Reshaping a minibinder against a gamma-glutamylcyclotransferase AIG2-like protein

The binder covered a surface of helices and loops, rich in tyrosine and arginine, on a gamma-glutamylcyclotransferase AIG2-like domain-containing protein from Candidatus Pelagibacterales. All structures and binding outcomes described here came from computation, and none was measured.

The target sequence was: MLYFAYGSNLHQKQMKRRCKNSKYIGCYTLKNFKLSFRNYYLGGGVADIEKKQNSFVLGAIYKITKGDEKKLDVYENYPVTYIKKYFTLNGTKVMYYYMPKKTKHFPPSKRYLNIIIQGYKDCGYRDSLIVISKNKKIKVK

The 66-residue binder began as: MISKEQSDRVVKLMQEAQSPASLGGPLSEEQLREIAEIAVDRLSEHYPWSDEDSEEAVEIAMASRQ

In silico complex, binder last:
């Protein structure tokens, strides 16, 4: 199955470690969604996405096995903290995790944000599309 | 060494991760350790833990399953 990562699993070395059978397919920009960081008692805000017209989310698509998905479900505390949704890309469904409870913005830790930034570099977003603030959402034009 | 606050978060994540997985019946020690390692890995995104810190965190998570 296909999986869209927009948080720390953008970091390809981390994703391979967590999901041994995963295969990186490529970068993908999800239109009409925005990236948010929400409070979850882990020491900083954690990534979530929600629909927002004229916004977009930078991400990566991986091919994953059922075994990989089971491991991701534990990482995401599915179906409590995150639940699953799908979008269609060239006739194929792509799964992503999202938080059903849309709590207020909470800034990510520097460490967590740096993992996401490395993930953007891994996917080739190293140039003009990355605008990162320590205390703000990642926003791309 | 991990702090009390970090230890409390480890315990909470272990409890959260355990709950959905146990709906299919009792979990083996091996399954519980896998869950503990995943919970610790998730927290390591926020804390600059050494390998020794992470091992300590896993043992705290395993102890909390009782």
């Amino acid at each position: 199955m296909l999986y869209f990562a927009y948080g720390s699993n953008l970091h390809q070395k981390q994703m391979k470690r967590r999901c041994k059978n995963s295969k990186y397919i490529g970068c993908y920009t999800l239109k009409n969604f925005k990236l948010s960081f929400r409070n979850y008692y882990l020491g900083g805000g954690v990534a979530d996405i929600e629909k927002k017209q004229n916004s977009f989310v930078l991400g990566a698509i991986y091919k994953i096995t059922k075994g990989d998905e089971k491991k991701l479900d534990v990482y995401e505390n599915y179906p409590v903290t995150y639940i699953k949704k799908y979008f269609t890309l060239n006739g194929t469904k792509v799964m992503y995790y999202y938080m059903p409870k849309k709590t207020k913005h909470f800034p990510p830790s520097k460490r967590y944000l740096n993992i996401i930034i490395q993930g953007y570099k891994d996917c080739g977003y190293r140039d003009s599309l990355i605008v990162i603030s320590k205390n703000k959402k990642i926003k791309v034009k | 060494m991990i702090s009390k606050e970090q230890s409390d978060r480890v315990v909470k994540l272990m409890q959260e991760a355990q709950s959905p997985a146990s709906l299919g019946g009792p979990l083996s020690e091996e399954q519980l350790r896998e869950i503990a390692e995943i919970a610790v890995d998730r927290l390591s995104e926020h804390y600059p833990w050494s390998d020794e810190d992470s091992e300590e965190a896993v043992e705290i998570a395993m102890a909390s399953r009782q």

The binder's first helix lay against the target loop bearing Tyr40, Tyr41 and Leu42, while its second ran from target Val74 and Tyr75 past Arg17 and Arg18 to Arg111 and Tyr112. Each round altered the parent sequence, meaning the best design up to that point, and was judged against it.

Round 1 put lysine in place of Arg42, a second-helix residue that rested on target Tyr40 and Leu42 and hydrogen bonded to the backbone of Tyr75. Predicted binding was stronger, and the variant became the parent sequence. The lysine lay against target Leu42 and Tyr75 without that hydrogen bond. Its slimmer tip may have fitted the space more easily while preserving the positive charge.

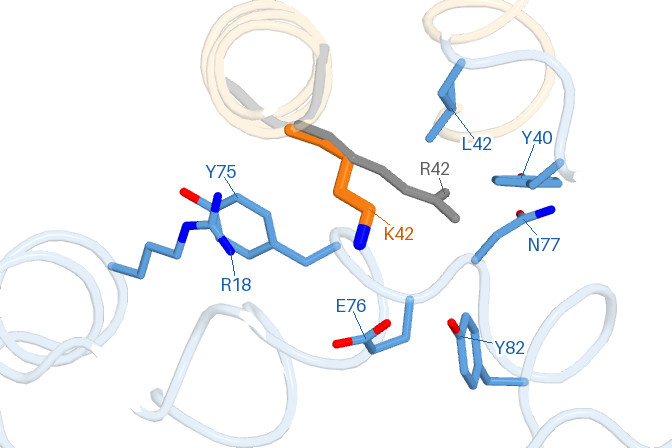
Lysine in place of binder Arg42 near target Tyr40, Leu42, Tyr75 and Glu76, with the old side chain gray, the new one orange and target residues blue. Throughout, dashed lines are the polar contacts of just the one model drawn; the discussion ignores those that don't recur across predictions.

Round 2 tried aspartate in place of the new Lys42, which leaned on target Leu42 and Tyr75. Predicted affinity was much lower, and the binder could no longer be placed reliably. Aspartate lacks the long hydrocarbon stem shared by lysine and arginine, and its negative charge was probably unwelcome near target Glu76.

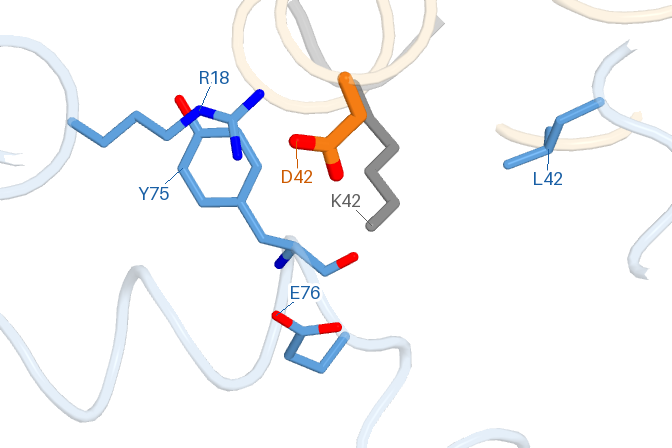
Aspartate in place of binder Lys42, overlaid on the parent pose beside target Arg18, Leu42, Tyr75 and Glu76.

In round 3, asparagine stood in place of Tyr47, a loop residue just past the second helix whose backbone hydrogen bonded to target Arg111. The change was predicted to diminish binding. Asparagine only grazed target Leu42 and Arg111, and the bond was gone, suggesting that the tyrosine side chain had helped hold the backbone in position.

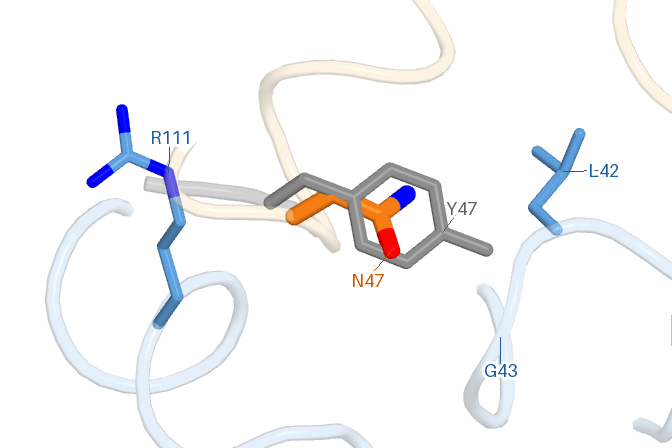
Asparagine in place of binder Tyr47, with target Leu42, Gly43 and Arg111.

Round 4 placed lysine in place of Glu45, late in the second helix. The glutamate formed a salt bridge with target Arg18, hydrogen bonded to Ser8, lay against Tyr112 and Ile115, and shared a backbone hydrogen bond with Tyr112. Lysine was predicted to be severely damaging. No dependable binding arrangement emerged, probably because a positive charge now faced the arginine that the acid had paired with.

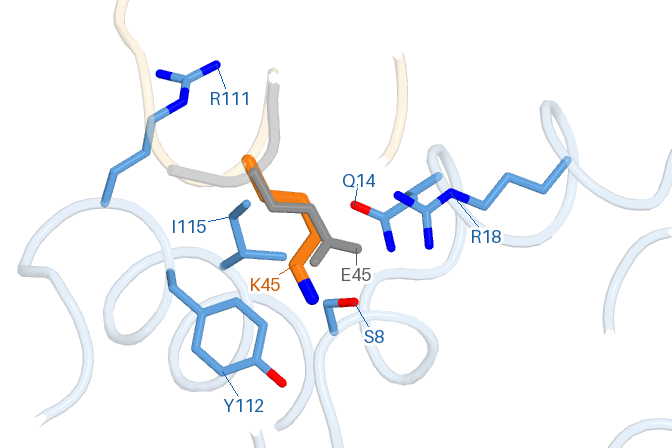
Lysine in place of binder Glu45, overlaid on the parent pose among target Ser8, Gln14, Arg18 and Tyr112.

Round 5 tested serine in place of the same Glu45, the partner of target Arg18 and Ser8. Predicted binding was far weaker, and the binder's position was again uncertain. Since a small neutral residue brings no charge repulsion, the result suggested that the site needed the acidic group itself.

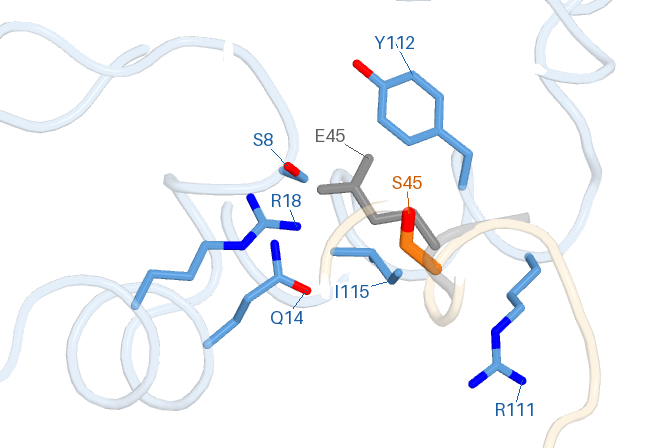
Serine in place of binder Glu45, with target Ser8, Gln14, Arg18 and Tyr112.

Round 6 moved to the first helix, with tryptophan in place of Glu16, which hydrogen bonded to target Tyr40. The change was predicted to be tolerated, with no clear gain, and the parent sequence was retained. The indole ring settled against target Tyr40 and Tyr41, and binder His46 gained contact with target Gly44. Aromatic contact may have roughly repaid the lost hydrogen bond.

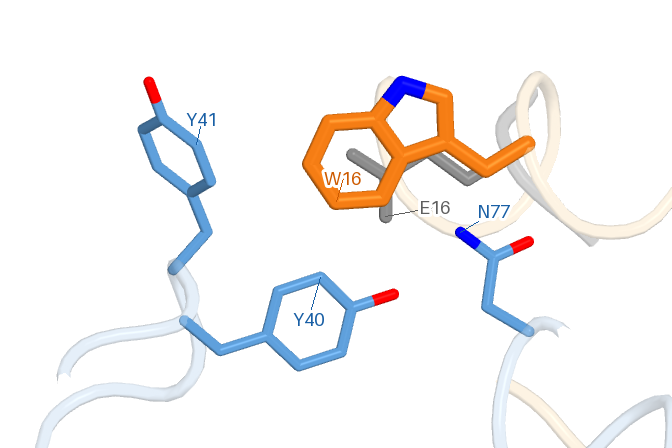
Tryptophan in place of binder Glu16, beside target Tyr40, Tyr41 and Asn77.

For round 7, glutamine was put in place of Leu43, a second-helix residue in contact with target Leu42. Predicted affinity fell sharply, and the complex had no trustworthy geometry. A polar amide was probably a poor substitute where two nonpolar side chains had shielded each other from water.

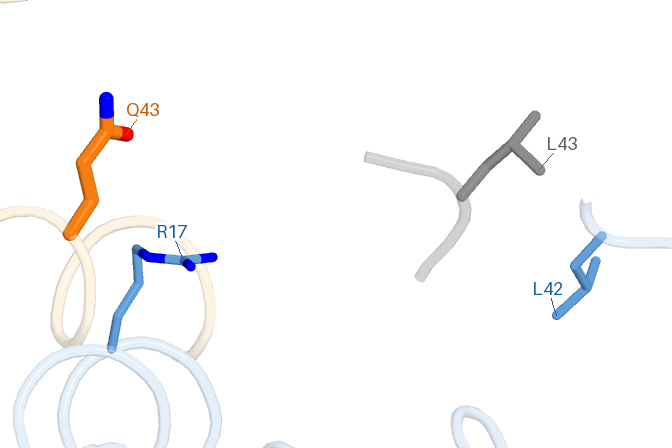
Glutamine in place of binder Leu43, overlaid on the parent pose near target Arg17 and Leu42.

Round 8 introduced leucine in place of Glu34, a second-helix residue that only brushed target Lys71. This was predicted to diminish binding greatly. The leucine made no consistent contact with the target. Attraction between the acid and the lysine may have been lost, but so faint a contact did not explain so large an effect.

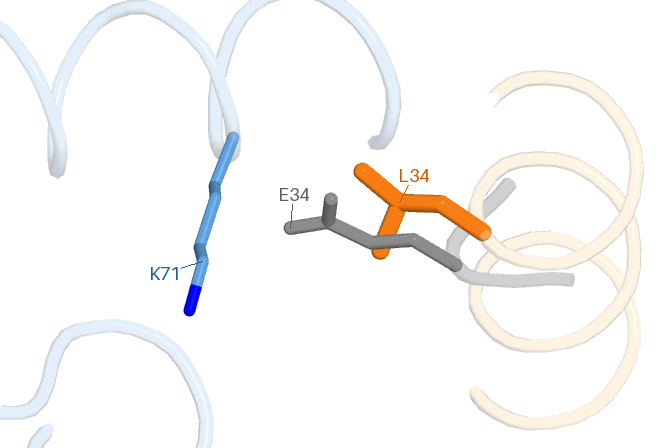
Leucine in place of binder Glu34, with target Lys71.

Round 9 combined serine in place of Glu16 with aspartate in place of Ser44. Glu16 hydrogen bonded to target Tyr40, and the backbone of Ser44, in the second helix, bonded to target Arg111. Predicted binding was weaker. Asp44 kept the backbone bond and added a salt bridge to Arg111, whereas Ser16 made only glancing contact with target Tyr41 and Asn77. Lost reach at position 16 might have outweighed the new ion pair, although neither change was tested alone.

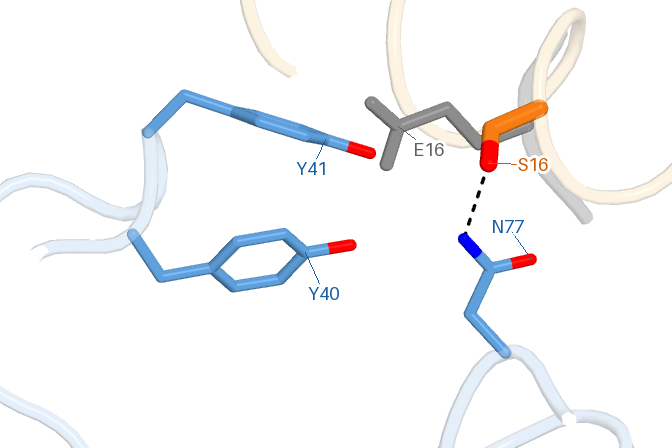
Serine in place of binder Glu16, near target Tyr40, Tyr41 and Asn77.

In round 10, arginine went in place of Leu13, a first-helix residue lying against target Leu42. Predicted affinity was essentially unchanged, and the variant was not adopted. The arginine reached target Asn77 and hydrogen bonded to the backbone of Tyr75, while binder Lys42 now sat close to the like charge of target Arg18. The new contacts may have been offset by that repulsion and the lost leucine pairing.

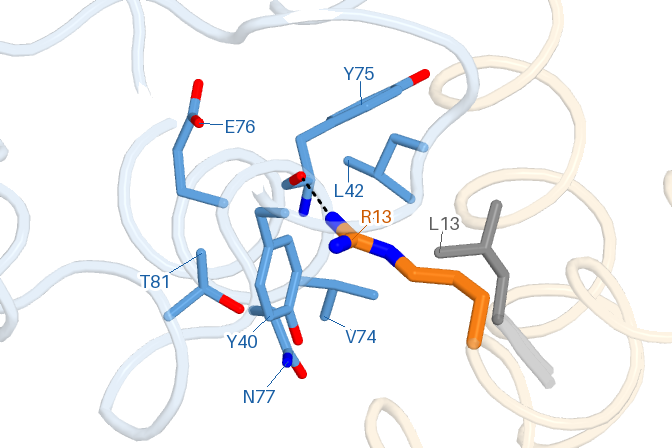
Arginine in place of binder Leu13, with target Tyr40, Leu42, Tyr75 and Asn77.

Round 11 examined methionine in place of Lys12, which sat in the first helix and skimmed target Tyr41. The change was predicted to be damaging. Methionine made fuller contact with Tyr41, and binder Glu16 came to rest on target Tyr40, so the contacts did not account for the decline. A charged residue may simply have suited this edge of the interface better.

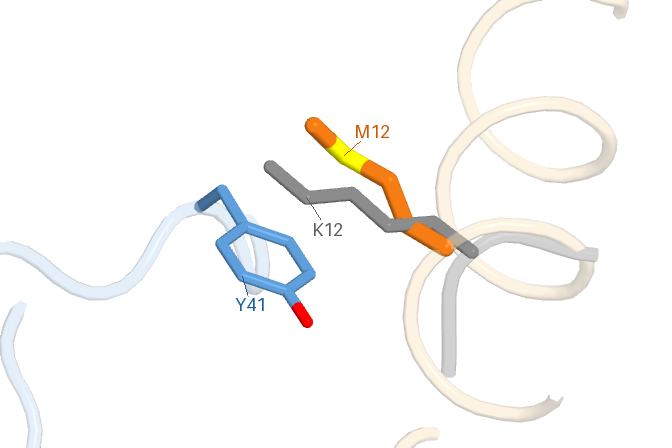
Methionine in place of binder Lys12, beside target Tyr41.

Round 12 paired methionine in place of Lys12, at the fringe of target Tyr41, with glutamate in place of Ser44, whose backbone bonded to target Arg111. Predicted affinity was lower than that of the parent sequence. Met12 again lay on Tyr41, Glu44 kept the backbone bond without forming a salt bridge, and binder His46 gained a hydrogen bond to the backbone of target Leu42. Methionine alone had already been unfavorable, and the glutamate did not rescue it.

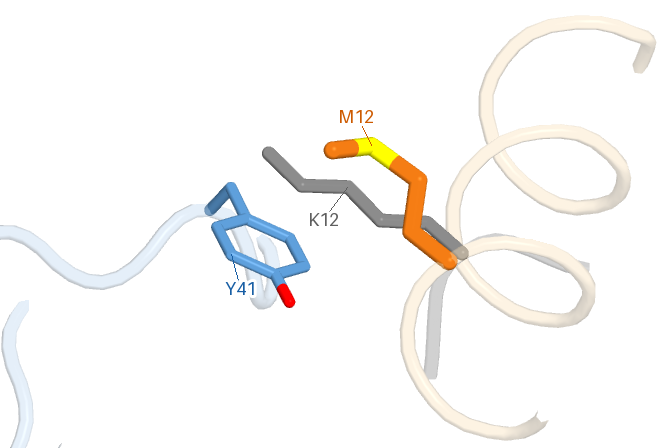
Methionine in place of binder Lys12 in the paired variant, with target Tyr41.

Round 13 made two changes in the second helix, leucine in place of Ile35 and phenylalanine in place of Leu43. Ile35 had no regular partner on the target, while Leu43 touched target Leu42. Together they were predicted to be highly damaging, and the binder found no well-defined seat. The ring may have been too bulky for the leucine's space, but the change at position 35 could also have contributed.

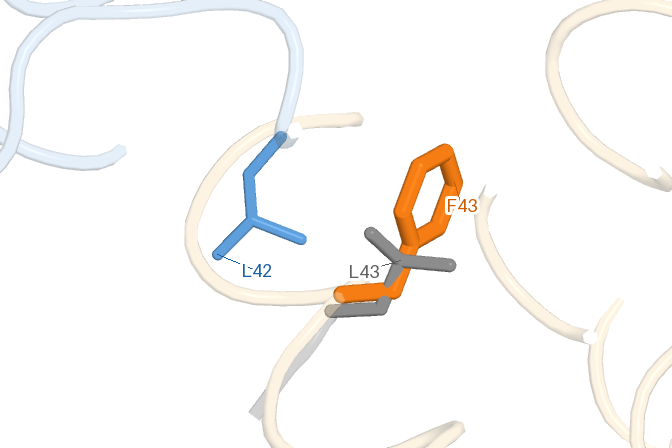
Phenylalanine in place of binder Leu43, next to target Leu42.

Round 14 brought lysine in place of Ala39, a second-helix residue with no persistent target contact. The change was predicted to boost binding and entered the parent sequence. Lysine lay along target Val74 and hydrogen bonded to its backbone. Binder Ile35 also met Val74, Ile38 met target Lys71, and Leu13 met target Tyr40. The longer side chain apparently bridged a gap and helped seat its neighbors.

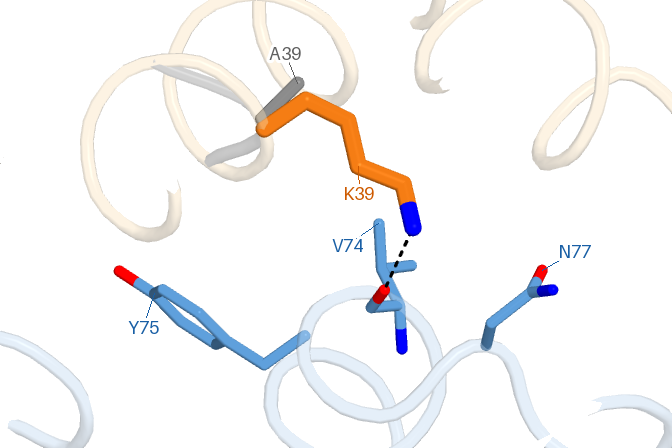
Lysine in place of binder Ala39, with target Val74, Tyr75 and Asn77.

Round 15 joined isoleucine in place of Pro20 with aspartate in place of Glu45. The proline, in the first helix, made no lasting target contact, whereas the glutamate engaged target Ser8, Arg18, Tyr112 and Ile115. The pair was predicted to be advantageous, and both changes were carried forward. Ile20 reached target Asn77, Pro79 and Val80. Asp45 preserved the glutamate's interactions and added a hydrogen bond to target Gln14, although binder His46 lost its bond to target Ser109. The gain could have come from the new nonpolar contact, the shorter acid or both.

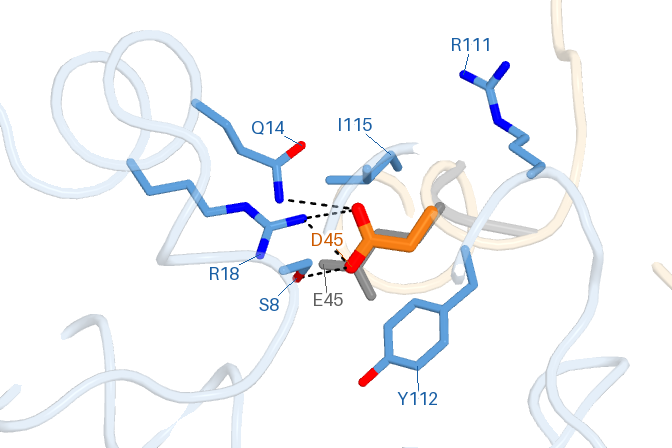
Aspartate in place of binder Glu45, among target Ser8, Gln14, Arg18, Tyr112 and Ile115.

Round 16 set proline in place of Tyr47, which now touched target Gly43 as well as bonding through its backbone to Arg111. Predicted binding was much weaker, with no reliable placement of the binder. Proline restricts the backbone and lacks an amide hydrogen, so it may have distorted a segment that asparagine had also failed to support.

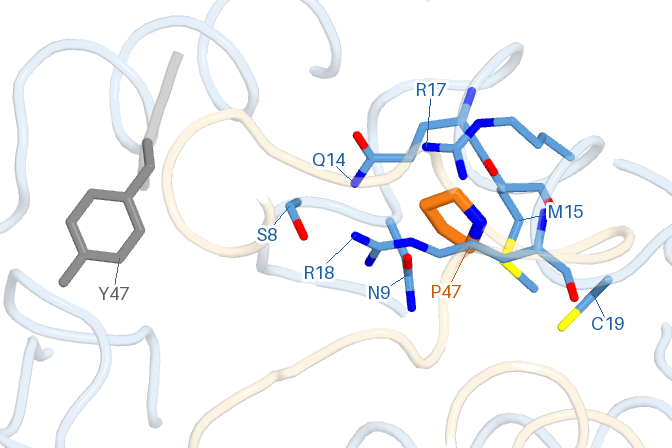
Proline in place of binder Tyr47, overlaid on the parent pose with target Ser8, Gln14, Arg17 and Arg18.

Round 17 used alanine in place of Leu23, a first-helix residue that stood clear of the target. Predicted affinity was higher, and the change was kept. Alanine made no direct contact either, but binder His46 regained its hydrogen bond to target Ser109. Any benefit was presumably indirect, perhaps a small adjustment in the binder's fold.

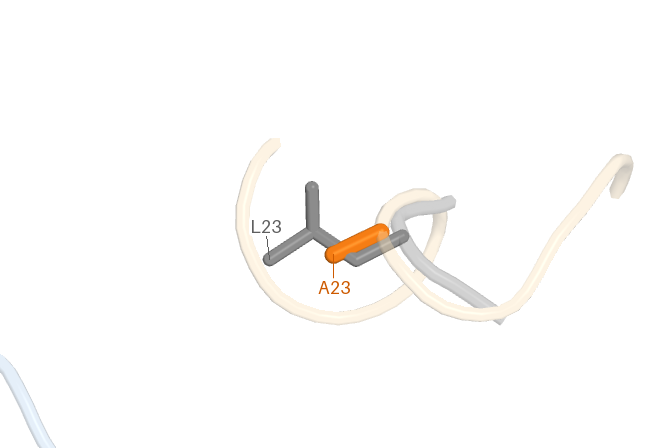
Alanine in place of binder Leu23, with no target residue near enough to be drawn.

That variant was the best design overall, carrying Ile20, Ala23, Lys39, Lys42 and Asp45. Its predicted binding was far stronger than that of the starting design, and its interface was modelled with confidence.

Its sequence was: MISKEQSDRVVKLMQEAQSIASAGGPLSEEQLREIAEIKVDKLSDHYPWSDEDSEEAVEIAMASRQ

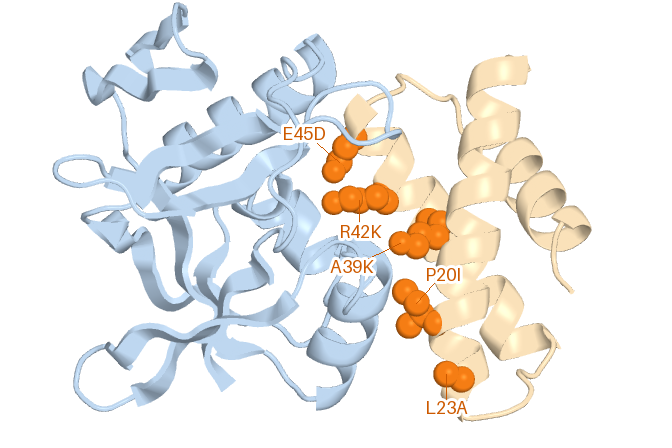
The final complex, with the target pale blue, the binder pale orange and the side chains that differ from the start shown as orange spheres.

The predictions favored an interface anchored by the binder's second helix. Position 45 needed an acid facing target Arg18 and Ser8, with aspartate in the best design, while binder Asp41, never varied, paired with target Arg17 and Arg18. Lysine was preferred at position 39, reaching target Val74, and at position 42, where it lay against target Leu42 and Tyr75 and in the final model formed a salt bridge with Glu76. Leucine at 43 covered target Leu42, and tyrosine at 47 appeared to support the backbone bond to target Arg111. In the first helix, the favored design had lysine at 12, a side chain at 16 long enough to reach target Tyr40, isoleucine at 20 against the loop around target Val80, and a small residue at 23.

The predictions argued against removing or reversing the charge at binder position 45, an acid at 42, a polar residue at 43, asparagine or proline at 47, methionine at 12 and leucine in place of Glu34. Phenylalanine at 43 and acids at 44 appeared only in unfavorable pairs, so their individual effects remained uncertain.